Antibody variants against methylated-DNA--protein-cysteine methyltransferase

The target is methylated-DNA--protein-cysteine methyltransferase, a repair protein that transfers alkyl groups from damaged guanine to one of its own cysteines. The site is a patch of helices and loops that mixes hydrophobic side chains with acidic ones.

Target sequence: MTKFTEDVLEIIKMIPSGKVMTYGQIAALANNPRGARQVSRILHSMSGKHNLPWHRVINSKGTISLTGEPGYIQAEMLSGEGIDVINKKIDLKKHLYKFD

Starting antibody Fv: VH: EVQLLESGGGLVQPGGSLRLSCAASGFTIKDSYISWVRQAPGKGLEWVSSISTSLGNIYYADSVKGRFTISRDNSKNTLYLQMNSLRAEDTAVYYCARAGPSKGKTNEVFYVWGQGTTVTVSS VL: QAVLTQPASLSASPGASASLTCTLRSGINVGGKAIYWYQQKPGSPPQYLLRYLSDSNKQQGSGVPSRFSGSKDASANAGILLISGLQSEDEADYYCMIMHDNLFVFGGGTKLTVL

Folding the sequences together gives this model.
């Protein structure tokens, strides 16, 4: 497993309940700011294996990019953590998690 | 018509194993969030396990972790629950339920249920 | 401590209203939780009734009469299922459910008797 993949997994695992991060934000923190698509691939392939809080990852527009049933389940998971989700959209100013 | 049909229930001794099946029709199980929910005789509903879509996330209730395994066979459009190390408290009717909304129309959770299959764990 | 607590039974007269409560454990705030309600009659699987998060974010199950409605009592930390104009066919077990820590959790159920 590459250093980038290890860092991405660690960052995603640390997203607290009630907060979200974007694919690009995670990629930048894992030292590859152009790696948003790779973060999405890691999440897709490794979420089940590592029990990742996959529902806490959204796109830079503050929207849930998953289509169909998975997207609606993601919205319910986020809503259940106190995040306002309207038409798959989340207020990033309110809910974005920032690593300090 | 969207339907779920459970099978594979029966009488088993403590420590034994059973494999439950849930045959889906009217939708593709591969693209669905599907769950097992059980109900002990005279008791309430208890969520057991769920499997997400192609993301592959699998969730278990603490009461069954390490003993039960959820899986699916997309070619047969069928969900499975492998139950090992069975205990008397696992005695229940086991329902298969579709947890997610149909085709983006609603946020309905557990809106389609099968008829259930009965598991009895008894010496 | 159970995550969701429902009274074991409730009785009400035909034509009256019944208010079924679903109380969340201390430390879980009802305001942020979508509350799902299910009806179950003897010998049958449960049937979805409705989902309530807020007045602007709620959903009625297909074919569920409008006399079934959801609400919340924030001071009691509870979801509420209101059934108005009670009919004999409303006699059933009623379950609430939430998603908590990415898991589904059901309440213990309330047996509603229509006298």
């Amino acid at each position: 497993m590459t250093k980038f993949t290890e860092d991405v997994l660690e960052i995603i695992k640390m997203i607290p309940s009630g907060k979200v991060m974007t694919y690009g934000q995670i990629a930048a923190l894992a030292n590859n700011p152009r790696g948003a698509r790779q973060v999405s691939r890691i999440l897709h392939s490794m979420s089940g294996k590592h029990n990742l809080p996959w529902h806490r990852v959204i796109n830079s527009k503050g929207t849930i990019s998953l289509t169909g049933e998975p997207g609606y389940i993601q919205a319910e998971m986020l809503s259940g953590e106190g995040i306002d989700v309207i038409n798959k959209k989340i207020d990033l100013k309110k809910h974005l998690y920032k690593f300090d | 018509e969207v339907q779920l049909l459970e099978s594979g229930g029966g009488l088993v001794q403590p420590g034994g194993s059973l494999r439950l099946s849930c045959a889906a029709s009217g939708f593709t199980i591969k693209d669905s969030y599907i769950s097992w929910v059980r109900q002990a005789p005279g008791k309430g509903l208890e969520w057991v396990s769920s499997i997400s879509t192609s993301l592959g996330n699998i969730y278990y209730a603490d009461s069954v972790k390490g003993r039960f395994t959820i899986s699916r066979d997309n070619s047969k459009n069928t969900l499975y629950l492998q139950m090992n190390s069975l205990r008397a408290e696992d005695t229940a009717v086991y329902y298969c339920a579709r947890a997610g909304p149909s085709k983006g129309k609603t946020n309905e959770v557990f809106y389609v249920w099968g008829q259930g299959t009965t598991v009895t764990v008894s010496s | 401590q159970a995550v969701l607590t429902q009274p074991a039974s409730l009785s009400a007269s035909p034509g009256a209203s019944a208010s079924l409560t679903c109380t969340l454990r201390s430390g879980i705030n009802v305001g942020g939780k979508a509350i799902y309600w299910y009806q179950q009659k003897p010998g049958s699987p449960p049937q979805y009734l409705l989902r309530y998060l807020s007045d602007s974010n709620k959903q009625q199950g297909s074919g569920v009469p409008s006399r079934f409605s959801g609400s919340k009592d924030a001071s009691a930390n509870a979801g509420i299922l209101l059934i108005s104009g009670l009919q004999s066919e409303d006699e059933a077990d009623y379950y609430c459910m939430i998603m908590h820590d990415n898991l589904f959790v059901f309440g213990g159920g309330t047996k509603l008797t229509v006298l």

Numbering is sequential along each chain. Antibody residues are marked VH or VL, and all others belong to the target. Every structure and change in binding described here comes from computation, with nothing measured in the lab.

In the starting model, CDR-H2 lies against His44, Ser47, Trp54 and Pro70. VH Arg98 forms a salt bridge with Glu69, VL Arg51 forms another with Glu76, and the nearby Tyr72, Ile73 and Met77 offer packing surface. Each variant is compared with its parent sequence, the best design up to that point.

1. What does VH S32Y do in CDR-H1? Predicted affinity falls sharply, and the parent sequence stays. The serine only grazes Glu69, and with tyrosine the antibody cannot be placed reliably on the target. A large ring may not fit here, though there are no dependable new contacts to confirm that.

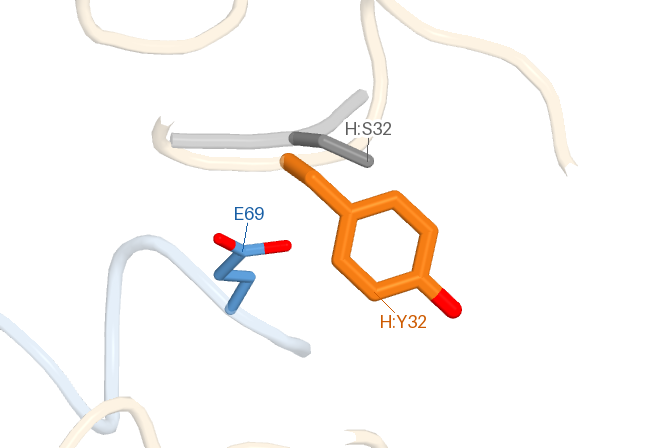
VH S32Y is shown near Glu69, with the old side chain in gray, the new one in orange and the target in blue. The close-ups each come from a single predicted structure, whose polar contacts are dashed; the description keeps to bonds found in a majority of the models.

2. How does VH P101K/VL Y36T fare, changing CDR-H3 and CDR-L1 together? It is expected to hurt badly and is dropped. In the parent sequence, the proline rests against Tyr72 and the VL tyrosine hydrogen-bonds to Glu76, while the variant has no trustworthy binding arrangement. Lysine lacks proline's rigidity and threonine lacks tyrosine's reach, so either mutation could be responsible.

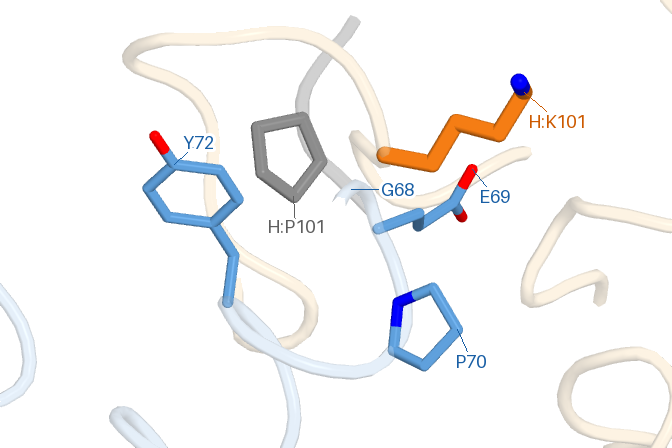
VH P101K is shown with Gly68, Glu69, Pro70 and Tyr72.

3. What happens when VH S54F puts a ring into CDR-H2? Predicted affinity rises, and this becomes the parent sequence. The serine merely brushes His44, whereas phenylalanine packs against Trp54, Leu66 and Pro70. Covering this hydrophobic patch plausibly outweighs the loss of packing between VL Arg51 and Glu76.

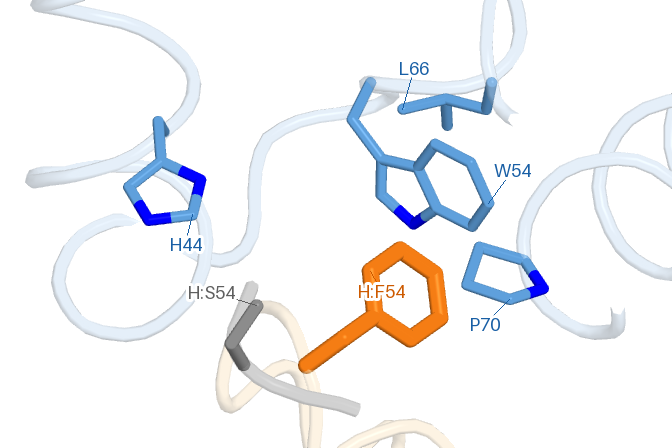
VH S54F is shown among His44, Trp54, Leu66 and Pro70.

4. Does a longer acid in CDR-H1, VH D31E, make a difference? Predicted affinity is about the same, so the mutation is not kept. Both side chains only skim Glu69 and Pro70, which suggests that the extra length finds nothing useful. VL Arg51 regains its packing against Glu76, without evident benefit.

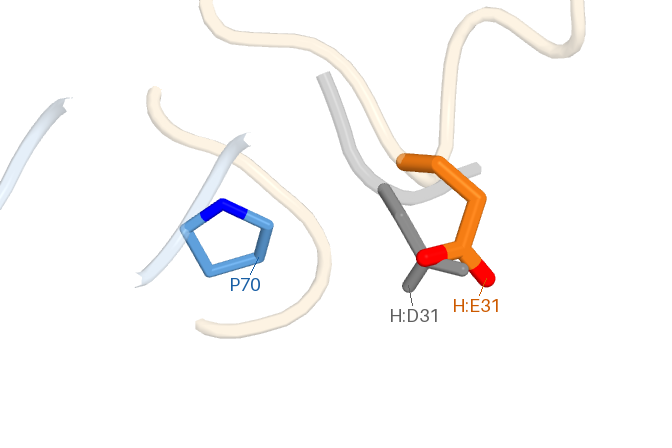
VH D31E is shown beside Pro70.

5. What about VH N107Y/VL M99Q, in CDR-H3 and CDR-L3? The pair is predicted to destabilize the complex and is set aside. The new tyrosine lies against Tyr72, Ile73 and Glu76, where asparagine makes little contact, but glutamine gives up most of the methionine's packing with Met77. Among other shifts, VH Tyr33 gains contact with Met77 and loses its backbone hydrogen bond to Glu69. A polar group beside Met77 may cost more than the ring earns, although the mutations are not tested separately.

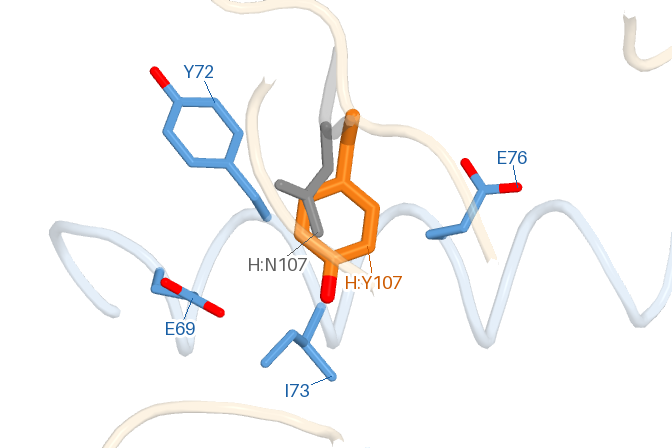
VH N107Y is shown with Glu69, Tyr72, Ile73 and Glu76.

6. How does CDR-H2 respond to VH L55Q? Predicted affinity falls, and leucine stays. Leucine sits against His44, Ser47 and Trp54 while its backbone hydrogen-bonds to that of Gly48. Glutamine keeps only the Trp54 contact, so this spot appears to prefer a nonpolar side chain to an amide.

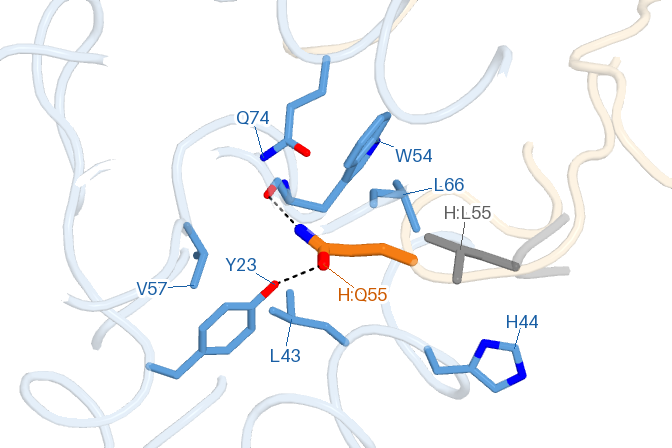
VH L55Q is shown with surrounding target residues, including Leu43, His44, Trp54 and Leu66.

7. What follows from VH N57T/S102G, in CDR-H2 and CDR-H3? It is predicted to destabilize the complex severely and goes no further. The asparagine hydrogen-bonds to Ser47, Asn51 and the backbones of Gly48 and Leu52, whereas the serine hardly meets Tyr72. The variant yields no convincing bound structure. Disrupting the amide's network is a likely cause, but glycine could also loosen CDR-H3.

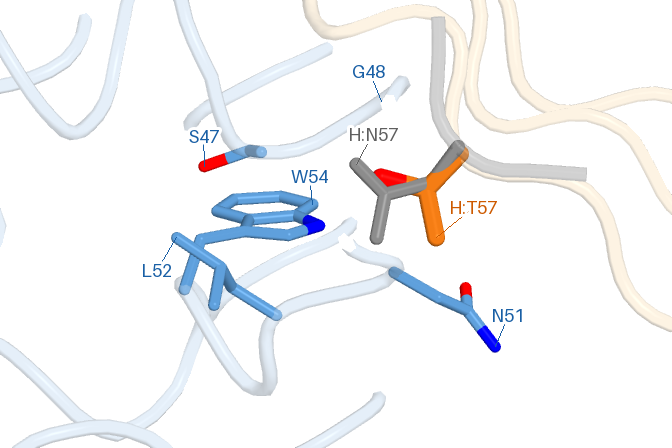
VH N57T is shown with Ser47, Gly48, Asn51, Leu52 and Trp54.

8. Does removing a positive charge from CDR-H3 with VH K105T matter? It is expected to make little difference, and the parent sequence stands. Lysine has only a glancing contact with Tyr72, while threonine makes a backbone hydrogen bond to it. Meanwhile, Met77 gains packing from VH Tyr33 and loses it from VL Asn102. An extra modelled hydrogen bond need not bring a net gain.

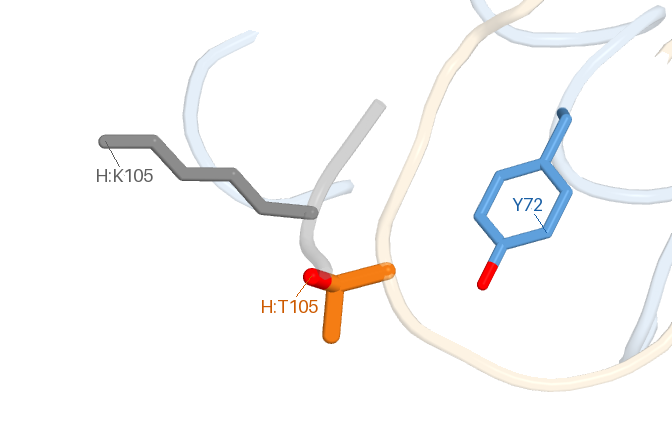
VH K105T is shown next to Tyr72.

9. What does arginine bring to CDR-H1 in VH Y33R? Predicted affinity falls steeply, and the mutation is discarded. The tyrosine leans on Ile73 and makes a backbone hydrogen bond to Glu69, but with arginine the antibody's placement becomes uncertain. Despite the nearby glutamates, a charged group probably suits the nonpolar surface of Ile73 poorly.

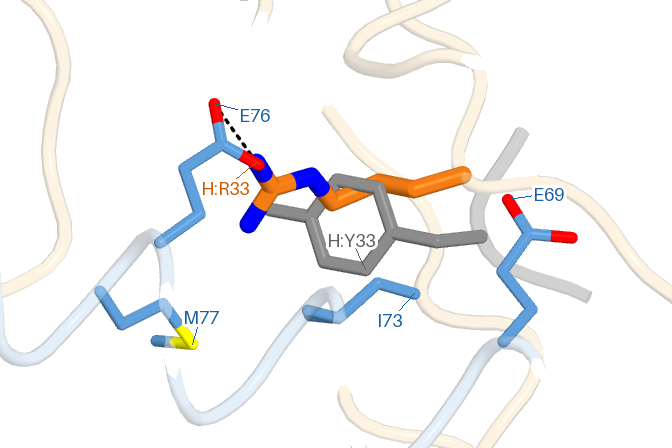
VH Y33R is shown with Glu69, Ile73, Glu76 and Met77.

10. And if VH E108G removes a CDR-H3 side chain altogether? This is expected to help, and it is carried forward. The glutamate has no consistent contact with the target, and glycine only just reaches Glu76. Elsewhere, VL Ala34 gains packing with Gly80, VL Arg51 does so with Glu76, and VH Ile58 adds a backbone hydrogen bond to Asn51, while some packing with Ser47 and Met77 disappears. The glycine's own contact does not explain the result, but less repulsion near Glu76 or a more adaptable loop might.

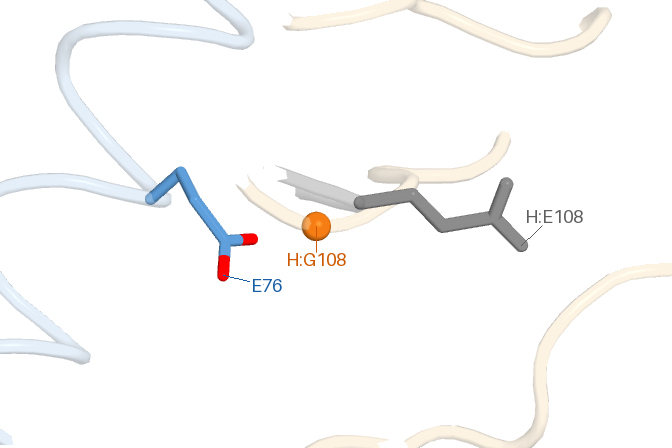
VH E108G is shown near Glu76.

11. How does a larger side chain fare in CDR-L1, with VL A34Q? It is expected to hurt, so alanine remains. Alanine fits against Gly80, whereas glutamine leaves that contact and only brushes Glu76. VL Leu53 also loses its packing with Gly82, and VL Asn102 its hydrogen bond to Arg56, though VH Asn57 gains one to Asn51. A small residue seems to let VL approach the target's glycines closely.

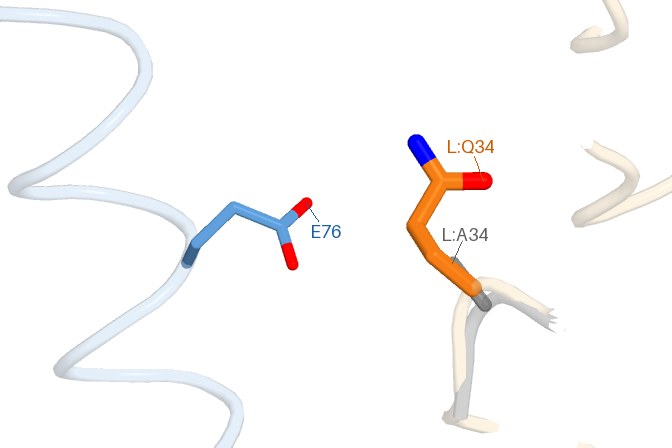
VL A34Q is shown with Glu76.

12. What is the effect of VH F54S/K105L, in CDR-H2 and CDR-H3? Predicted affinity falls, and neither mutation is kept. Serine gives up the ring's packing with Leu66 and Pro70, while neither lysine nor leucine at VH 105 holds a lasting contact. VL contacts with Gly80 and Arg56 also go. Since variant 3 isolates the opposite change at VH 54, the missing phenylalanine is the likelier cause.

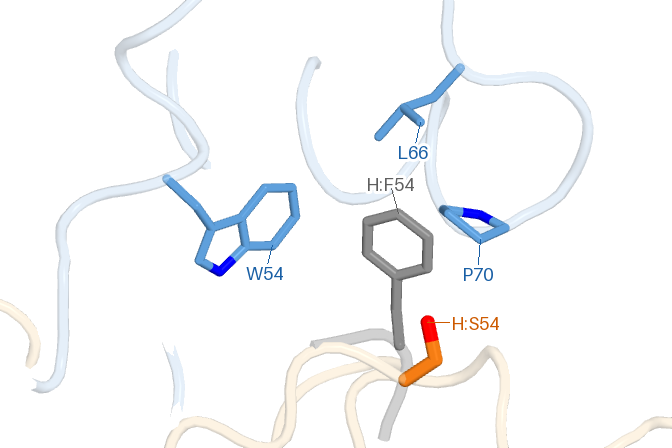
VH F54S is shown with Trp54, Leu66 and Pro70.

13. What comes of trimming a methyl group from CDR-H3 with VH T106S? Predicted affinity holds roughly level, leaving the parent sequence in place. Threonine has no persistent contact, while serine meets Tyr72 and hydrogen-bonds to Glu76. The bond between VL Asn102 and Arg56 is lost, which may offset these gains.

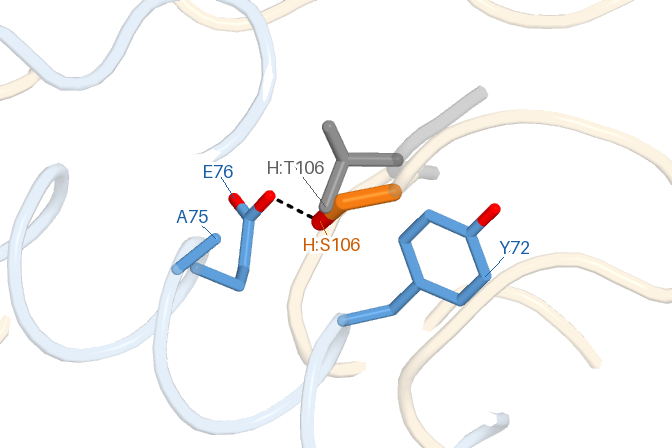
VH T106S is shown with Tyr72, Ala75 and Glu76.

14. How does a nonpolar residue do at the same position, in VH T106I? It is expected neither to help nor to hurt, and threonine stays. Isoleucine adds packing against Glu76, while VH Asn57 loses its hydrogen bond to the Gly48 backbone. With threonine, serine and isoleucine faring alike, this position appears tolerant.

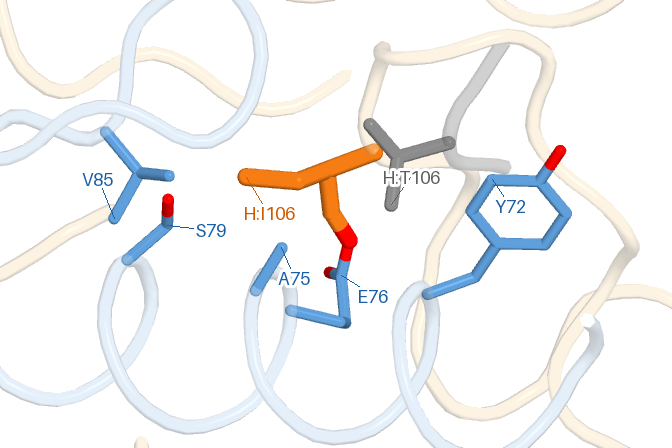
VH T106I is shown with Tyr72, Ala75, Glu76, Ser79 and Val85.

15. Where does VH Y33L/L55M, in CDR-H1 and CDR-H2, lead? It is predicted to stabilize the complex, and both mutations join the parent sequence. VH Leu33 keeps the tyrosine's contact with Ile73 but not with Met77. VH Met55 preserves the packing with His44, Ser47 and Trp54 and the backbone bond to Gly48, and VH Thr106 now reaches Ala75. Both replacements are nonpolar, unlike the earlier arginine and glutamine, which may be why they fit. The contacts do not clearly explain the gain, and neither mutation can be credited alone.

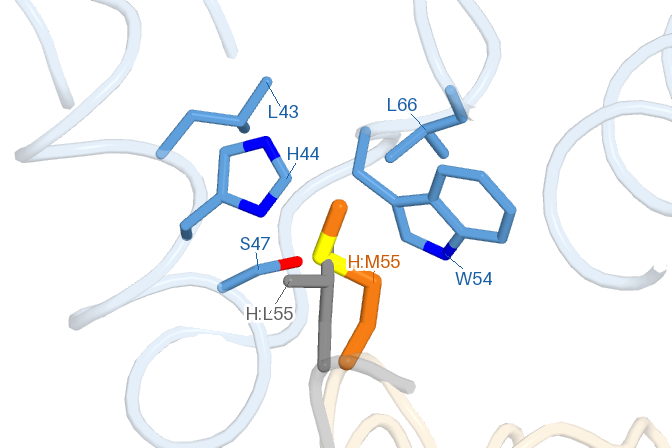
VH L55M is shown with Leu43, His44, Ser47, Trp54 and Leu66.

16. What if VH G104D/VL G32N replaces glycines in CDR-H3 and CDR-L1? Predicted affinity hardly moves, and the pair is not adopted. Aspartate loses the glycine's faint contact with Tyr72. In VL, asparagine turns a light touch on Glu81 and Gly82 into a backbone-to-backbone hydrogen bond with Gly82. VH Thr106 comes away from Tyr72 and Ala75, so gains and losses may cancel.

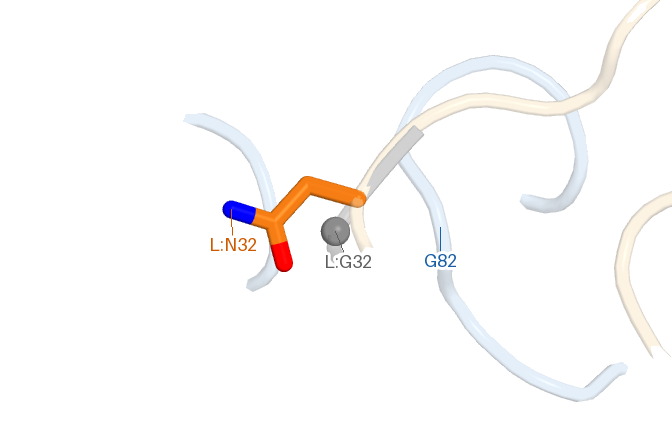
VL G32N is shown beside Gly82.

17. What does VH S52V do in CDR-H2? Predicted affinity rises, and the mutation is kept. Serine scarcely reaches Trp54, whereas valine packs against it. VH Met55 also gains contact with Leu43 and VH Asn57 packs against Ser47, although VL Tyr36 loses contact with Gly80. The branched nonpolar side chain probably suits the tryptophan ring and helps seat the loop.

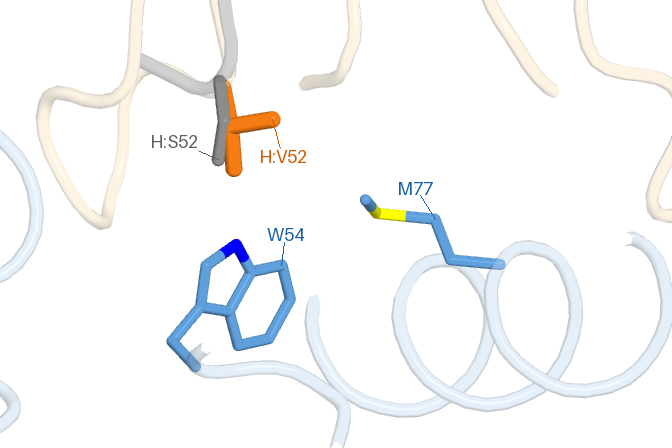
VH S52V is shown with Trp54 and Met77.

The best design overall is variant 17, which carries VH Y33L/S52V/S54F/L55M/E108G and an unchanged VL. Its predicted affinity is far above that of the start, and its interface is modelled with confidence.

Final sequence: VH: EVQLLESGGGLVQPGGSLRLSCAASGFTIKDSLISWVRQAPGKGLEWVSSIVTFMGNIYYADSVKGRFTISRDNSKNTLYLQMNSLRAEDTAVYYCARAGPSKGKTNGVFYVWGQGTTVTVSS VL: QAVLTQPASLSASPGASASLTCTLRSGINVGGKAIYWYQQKPGSPPQYLLRYLSDSNKQQGSGVPSRFSGSKDASANAGILLISGLQSEDEADYYCMIMHDNLFVFGGGTKLTVL

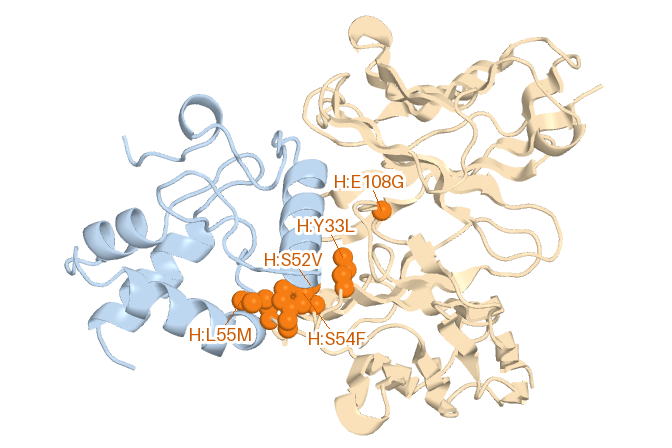
The final complex is shown with the target in pale blue, the antibody in pale orange and the side chains that differ from the start as orange spheres.

So what does this target want from a binder? The predictions favor nonpolar cover around Trp54, Pro70 and Ile73: valine at VH 52, phenylalanine at VH 54, and leucine at VH 33 together with methionine at VH 55. Beside that patch, they favor keeping VH Asn57, whose amide can bond to Ser47 and the Leu52 backbone.

The favored design also gives the target's acids polar partners, with VH Arg98 at Glu69, VL Tyr36 and VL Arg51 at Glu76, and VL Asn57 at Asp84. The small VL Ala34 lies against Gly80, VL Met99 covers Met77, and glycine is preferred to glutamate at VH 108.

The predictions argue against tyrosine at VH 32, arginine at VH 33, serine at VH 54, and glutamine at VH 55 or VL 34. They also suggest caution in replacing VH Asn57, VH Pro101, VL Tyr36 or VL Met99, though that evidence comes only from paired mutations. The changes tried at VH 31 and VH 104 to 106 offer little predicted benefit, even when they add contacts.